An arginine on a loop of the bacterial toxin MazF stands out at this largely nonpolar site, where it pairs with acidic side chains of a 63-residue helical minibinder. All structures and binding effects described here come from computation rather than experiment.

Target, MazF: MSLPYHPKQGAIVICDFKGFVPPEMVKRRPAVIVSPRMRKREGLCTIVPLSTTPPKDIEAYHYKLFIDPVLPEPYNAEFHWVKADMVYTVSLDRLYLPFCGKDQGKRMYDKRIISRDDLVNIQQCILAGLGINA

Starting binder: SDSIIRVIRRIREYERMIEELEEAIKNGNDSEEMKEELHEAKAQAAIFEFALQILLEMQRARS

This is the structural model for those sequences.
Amino acid sequence: MSLPYHPKQGAIVICDFKGFVPPEMVKRRPAVIVSPRMRKREGLCTIVPLSTTPPKDIEAYHYKLFIDPVLPEPYNAEFHWVKADMVYTVSLDRLYLPFCGKDQGKRMYDKRIISRDDLVNIQQCILAGLGINA
Amino acid sequence: SDSIIRVIRRIREYERMIEELEEAIKNGNDSEEMKEELHEAKAQAAIFEFALQILLEMQRARS
Repeated sequence: MSLPYHPKQGAIVICDFKGFVPPEMVKRRPAVIVSPRMRKREGLCTIVPLSTTPPKDIEAYHYKLFIDPVLPEPYNAEFHWVKADMVYTVSLDRLYLPFCGKDQGKRMYDKRIISRDDLVNIQQCILAGLGINA
Repeated sequence: SDSIIRVIRRIREYERMIEELEEAIKNGNDSEEMKEELHEAKAQAAIFEFALQILLEMQRARS
């Protein structure tokens, strides 16, 4: 079930890239929410995707994000690469919280927020990915 | 700064596109292609509005 509200900046979510075309992402992947709620852009959320595949050449828009404890399977690697050259603004309808299994019959979800330091580094990567000198 | 000015100009360009597309759709020119263009323009505007927020925060953080 997709999120009913704009997640907090720095939240780790799962994004469904259904309908995207290669070399775009074309399946569900973890992503970081980078934008705050924007009144003028209701229902839209700016994200950067995470990948466990290291970039062939490290660029200014790449950031190695440490995730501990790991996300639930299948996203359970300690390190994920932020690839900010693939920054997207997507509908909230594409976004889900990572499912952590059940506790006493109740479905549990990962609601973590990345550190401020990680978020600041990702923001710098976004500027680089957009070709903006800061 | 130069980067802030360029980002603001980029946002204004997308806002003009959004206004033109919304007016065309309101007037019954509502092809699927045009709706896709509107969605993309809104998405791009949102990205650059966020980039502007980053740049302004960096400017405010300078001593």

That arginine is Arg41. The binder's second helix, home to every position discussed from 37 onward, runs past it to the target's Leu127, Leu130 and Ile132. Each variant is compared with the parent, the best design so far.

## Variant 1

F48Y/Q53M gives a better predicted binder. Tyr48 rests against the target's Ile132, as phenylalanine did. Gln53 only grazed the target's Pro36 and Met38, whereas Met53 packs against Pro36. A nonpolar chain plausibly suits the proline ring, although either replacement could be responsible. Both carry forward.

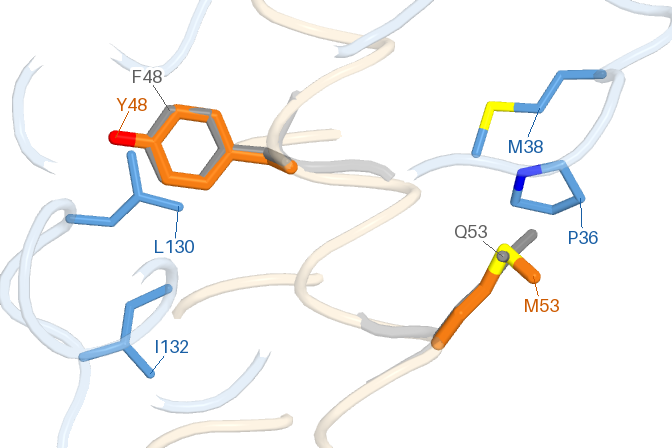
F48Y/Q53M near Pro36 and Ile132, with old side chains gray, new ones orange and target residues blue. In every panel, a dashed line is a polar contact in that particular model; the discussion ignores those that don't recur across predictions.

## Variant 2

With F50Q/L55F, the design is much less likely to bind, by the model. No reliable pose emerges. In the parent, Phe50 covers the target's Val34, Ser35 and Pro36, and Leu55 meets its Leu127, Ile132 and Ala134. Glutamine may be too polar for the first patch, or phenylalanine too bulky for the second.

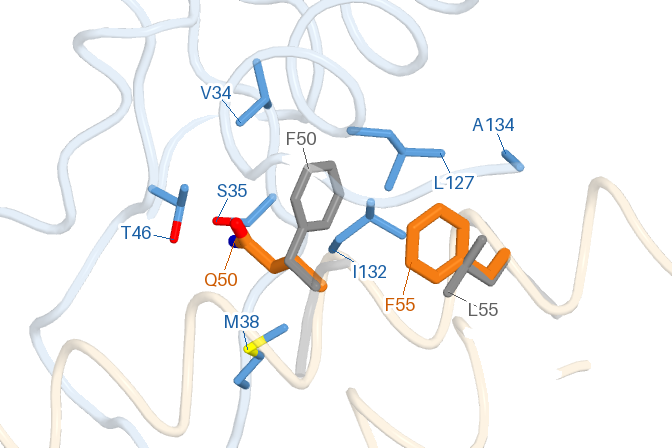
F50Q/L55F overlaid on the parent's pose, near target Val34, Ser35, Leu127 and Ile132.

## Variant 3

A46E/A51F is a far poorer predicted binder, and its placement is uncertain. The parent's Ala46 sits against the target's Arg41 and Thr89, while Ala51 lightly touches its Leu127, Leu130 and Ile132. An aromatic ring may not fit at 51, though the new charge at 46 could also be costly.

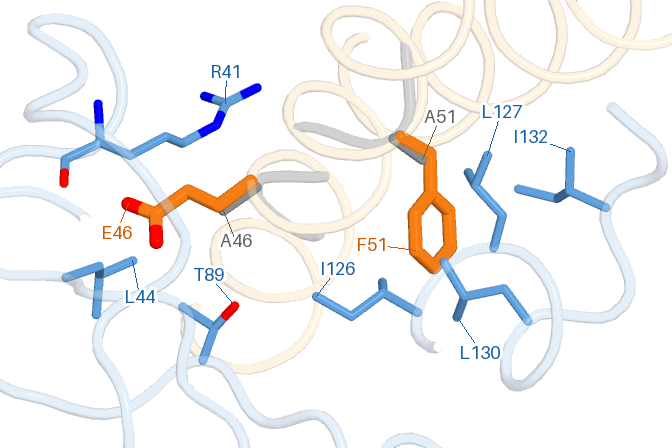
A46E/A51F overlaid on the parent's pose, near target Arg41, Thr89 and Leu130.

## Variant 4

By the model, E37R/K42E is more likely to bind. Position 37 has no lasting target contact before or after, and Glu42 only brushes the target's Arg41 and Leu44, as lysine did. The contacts do not explain the gain, though removing a positive charge near Arg41 may help. This becomes the parent.

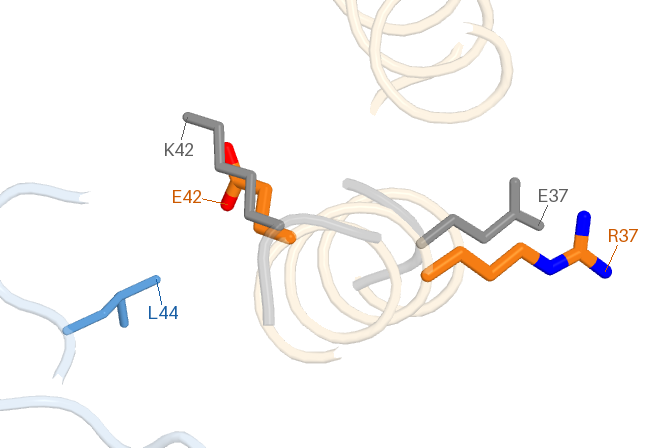
E37R/K42E, with target Leu44.

## Variant 5

F50L yields a better predicted binder and is kept. Leucine retains the target's Val34 and Ser35, gives up Pro36 and Gln123, and reaches Thr46 on a strand. The binder's Ile47 also leaves the target's Tyr88. A smaller, branched nonpolar side chain seems to fit here better than a flat ring.

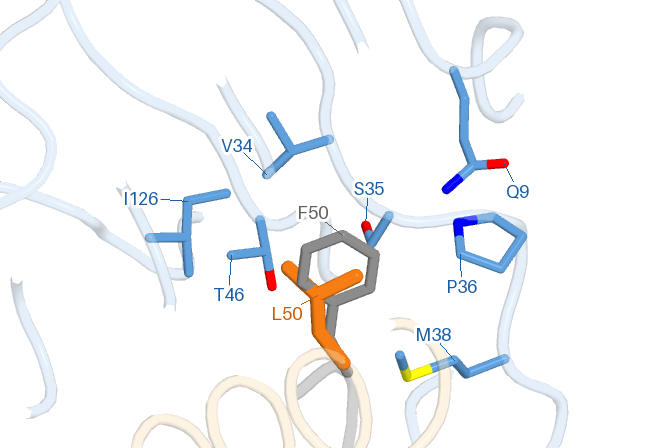
F50L among target Val34, Ser35, Pro36 and Thr46.

## Variant 6

M58I leaves predicted binding about the same. Met58 packs against the target's final residue, Ala134, while isoleucine only skims it, Gln124 and Leu127. Close packing at this edge appears to matter little, and the parent stands.

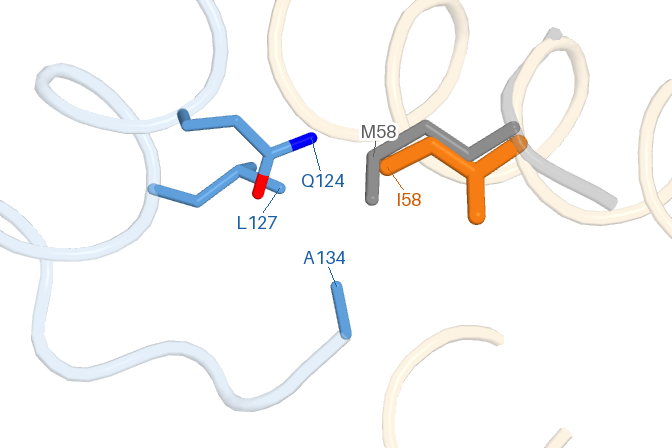
M58I near target Gln124, Leu127 and Ala134.

## Variant 7

A46N/M58I is about as likely to bind as the parent, by the model, and is not adopted. Unlike alanine, Asn46 hydrogen-bonds to the target's Arg41, and it trades Thr89 for Met38. The binder's Glu42 also settles against Arg41, while Ile58 again makes only light contact. Since M58I alone is neutral, the hydrogen bond apparently brings no net benefit.

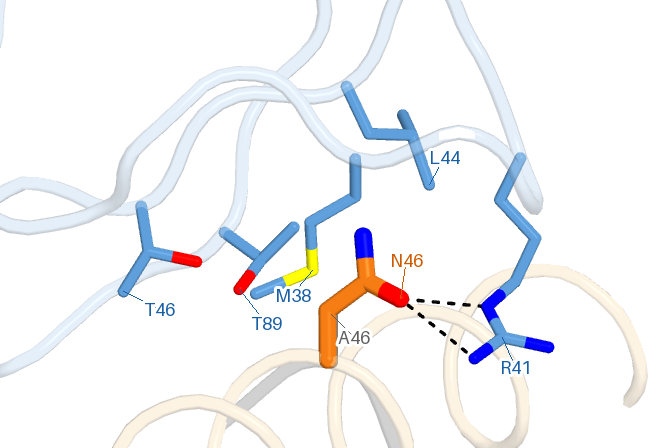
A46N near target Met38, Arg41 and Thr89.

## Variant 8

I47W/L55Q makes a much poorer predicted binder. The parent's Ile47 lies against the target's Val87 and Leu130, and Leu55 against its Leu127, Ile132 and Ala134, but the variant has no dependable pose. Tryptophan may crowd the first patch, and glutamine would bring a polar amide into the second. Their effects cannot be separated.

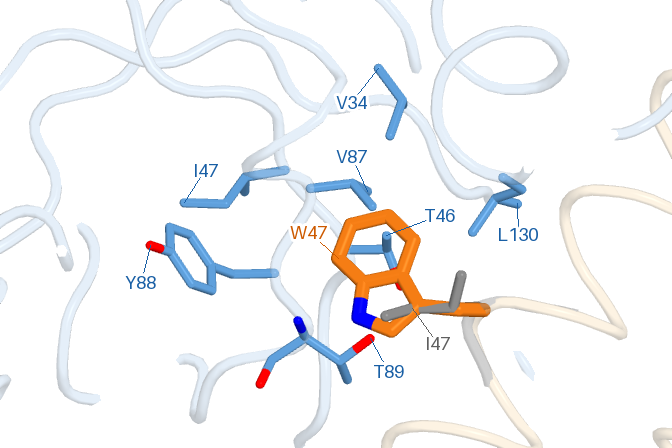
I47W overlaid on the parent's pose, near target Val87, Thr89 and Leu130.

## Variant 9

E49A/R62A is neither a better nor a poorer predicted binder, so the parent remains. Ala49 keeps glutamate's contact with the target's Met38 but loses the salt bridge to Arg41. Ala62 drops arginine's faint contact with the target's Ala134. The salt bridge appears dispensable, perhaps because water competes for both charges.

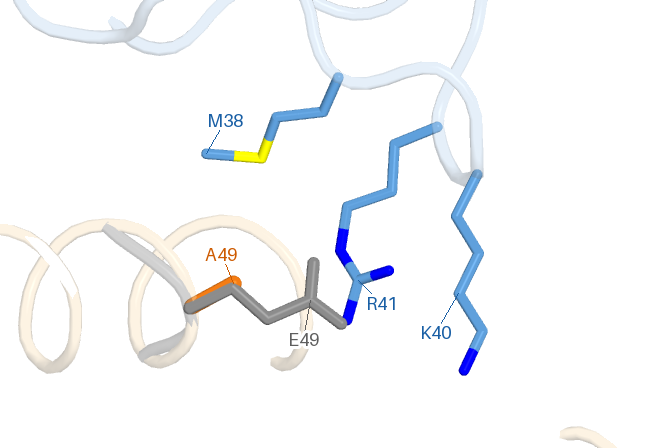
E49A beside target Met38, Lys40 and Arg41.

## Variant 10

For E42D/I47T, the modelled likelihood of binding hardly changes, and neither replacement is retained. Asp42 forms a salt bridge with the target's Arg41, which glutamate only grazed. Thr47 keeps the target's Leu130 and exchanges packing on Val87 for a hydrogen bond to Thr89. The polar gains may offset the lost nonpolar contact.

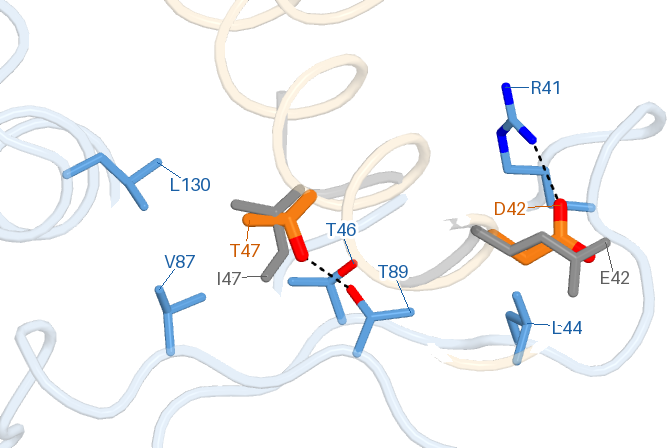
E42D/I47T near target Arg41, Val87, Thr89 and Leu130.

## Variant 11

Y48F/L50F, which restores both starting phenylalanines, is far less likely to bind, by the model. Phe48 keeps the target's Ile132 but loses Leu130, which tyrosine reaches in the parent. Phe50 shifts from the target's Thr46 back to Pro36. The binder's Ile47 and Met58 gain contacts with Tyr88 and Gln124, yet these do not compensate. The result agrees with variant 5 in favoring leucine, though position 48 may share in the loss.

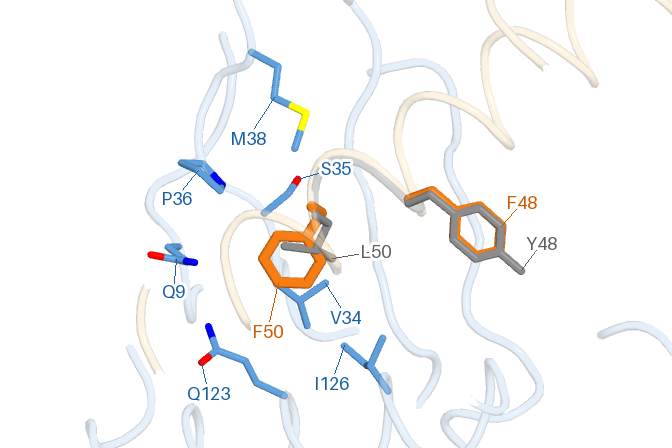
Y48F/L50F, with target Val34, Ser35 and Pro36.

## Variant 12

A46Q/R62F is a poorer predicted binder. Gln46 keeps the target's Thr89 and leaves Arg41, reaching Met38 and Leu44 and hydrogen-bonding to Thr46. Phe62 loses arginine's light touch on Ala134. The binder's Glu49 and Leu50 lose the target's Met38 and Ser35, respectively, so the longer side chain at 46 may disturb its neighbors. An effect of Phe62 cannot be excluded.

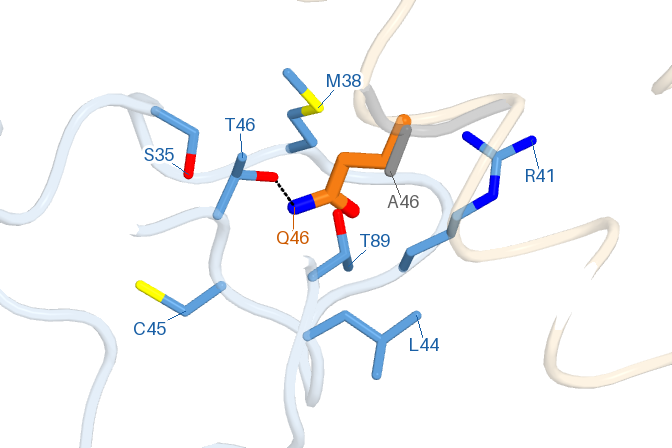
A46Q among target Met38, Leu44, Thr46 and Thr89.

## Variant 13

The model makes S3Q/I47L less likely to bind. In the first helix, Gln3 preserves serine's hydrogen bond to the backbone of the target's Asn133 and adds packing on Ile132 and Asn133. Leu47 meets the target's Val87 and Leu130, as isoleucine did. However, the binder's Ala46 loses Thr89 and its Leu55 loses Ala134, suggesting that one or both replacements alter how the second helix sits.

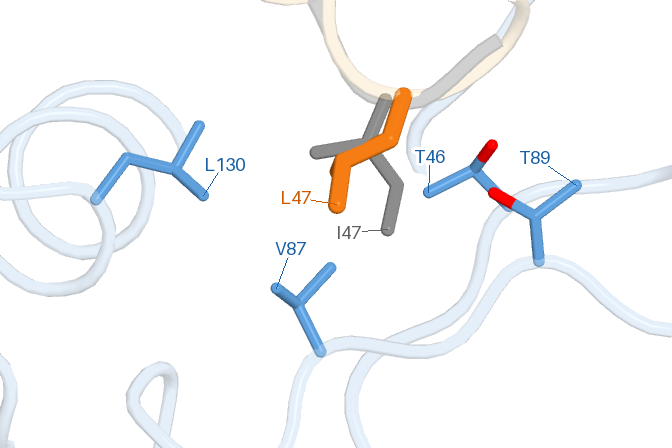
I47L near target Val87, Thr89 and Leu130.

## Variant 14

V7T/I18V, both in the first helix, makes no appreciable difference to predicted binding and is set aside. Thr7 loosens valine's packing on the target's Ile132, and Val18 loses isoleucine's marginal contact with Arg41. Both contacts seem peripheral.

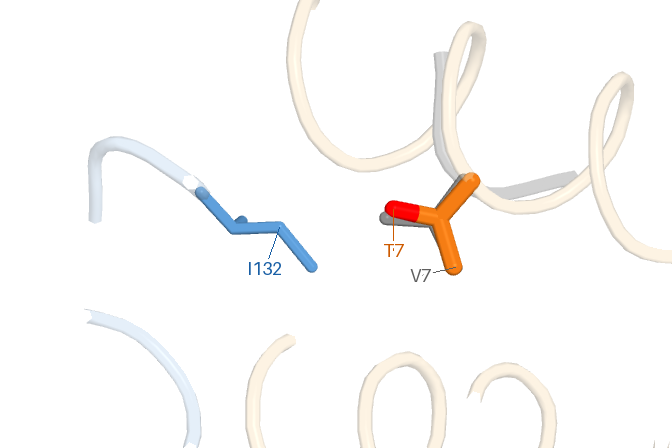
V7T beside target Ile132.

## Variant 15

L50R produces a far poorer predicted binder, with no well-defined pose. Leucine fits against the target's Val34, Ser35 and Thr46. Arginine probably fails because it brings a long, charged side chain into a snug, uncharged patch.

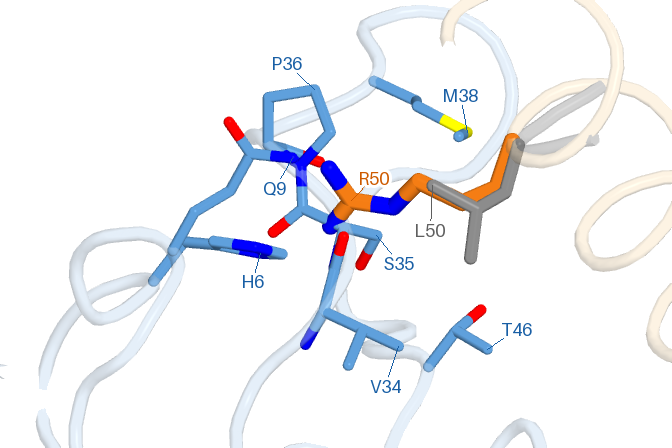
L50R overlaid on the parent's pose, near target Val34, Ser35 and Thr46.

## Variant 16

E49K/A51V is less likely to bind, by the model. Lys49 loses glutamate's contacts with the target's Met38 and Arg41. Val51 packs against the target's Leu127 and Ile132, which alanine only brushed. The binder's Met58 gains Gln124, but its Val7, Glu15 and Ile47 lose Ile132, Lys40 and Leu130, respectively. Since variant 9 tolerates losing the Arg41 salt bridge, charge repulsion at 49 or crowding at 51 is the likelier cause.

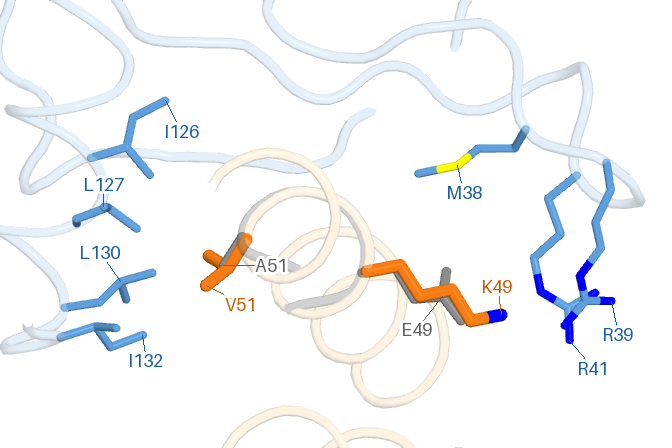
E49K/A51V near target Arg41, Leu127 and Ile132.

## What the predictions favor

The best design is variant 5, carrying E37R/K42E/F48Y/F50L/Q53M. It is a far better predicted binder than the starting design, with a confidently modelled interface.

Final binder: SDSIIRVIRRIREYERMIEELEEAIKNGNDSEEMKERLHEAEAQAAIYELALMILLEMQRARS

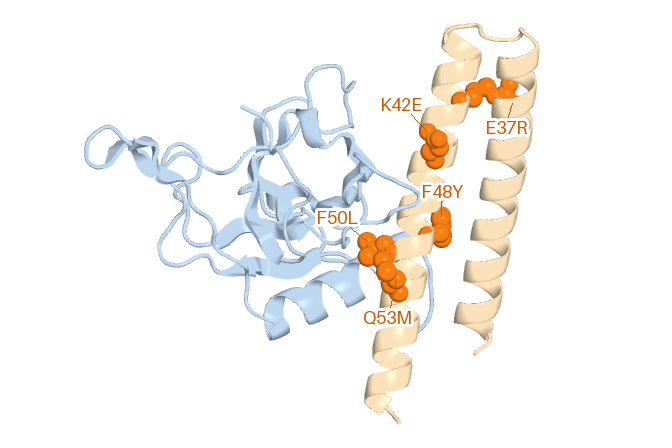
The final complex, with the target pale blue, the binder pale orange and side chains that differ from the start as orange spheres.

The predictions favor a closely fitted nonpolar face on the binder's second helix. The clearest preference is for leucine at 50, against the target's Val34, Ser35 and Thr46, rather than phenylalanine or arginine. The binder's Ile47, Tyr48, Ile54 and Leu55 cover the target's hydrophobic surface around Leu127, Leu130 and Ile132, while Met53 meets Pro36. Small residues appear safest at 46 and 51, although that evidence comes from paired replacements.

Near the target's Arg41, acidic or neutral residues at binder positions 42 and 49 fare better than designs with lysine there, but extra salt bridges and hydrogen bonds bring no evident predicted gain. Binder positions 7, 18 and 58 tolerate modest changes. The main things to avoid are charge at 50 and, less certainly, large rings at 47 or 51 and either a ring or a polar side chain at 55.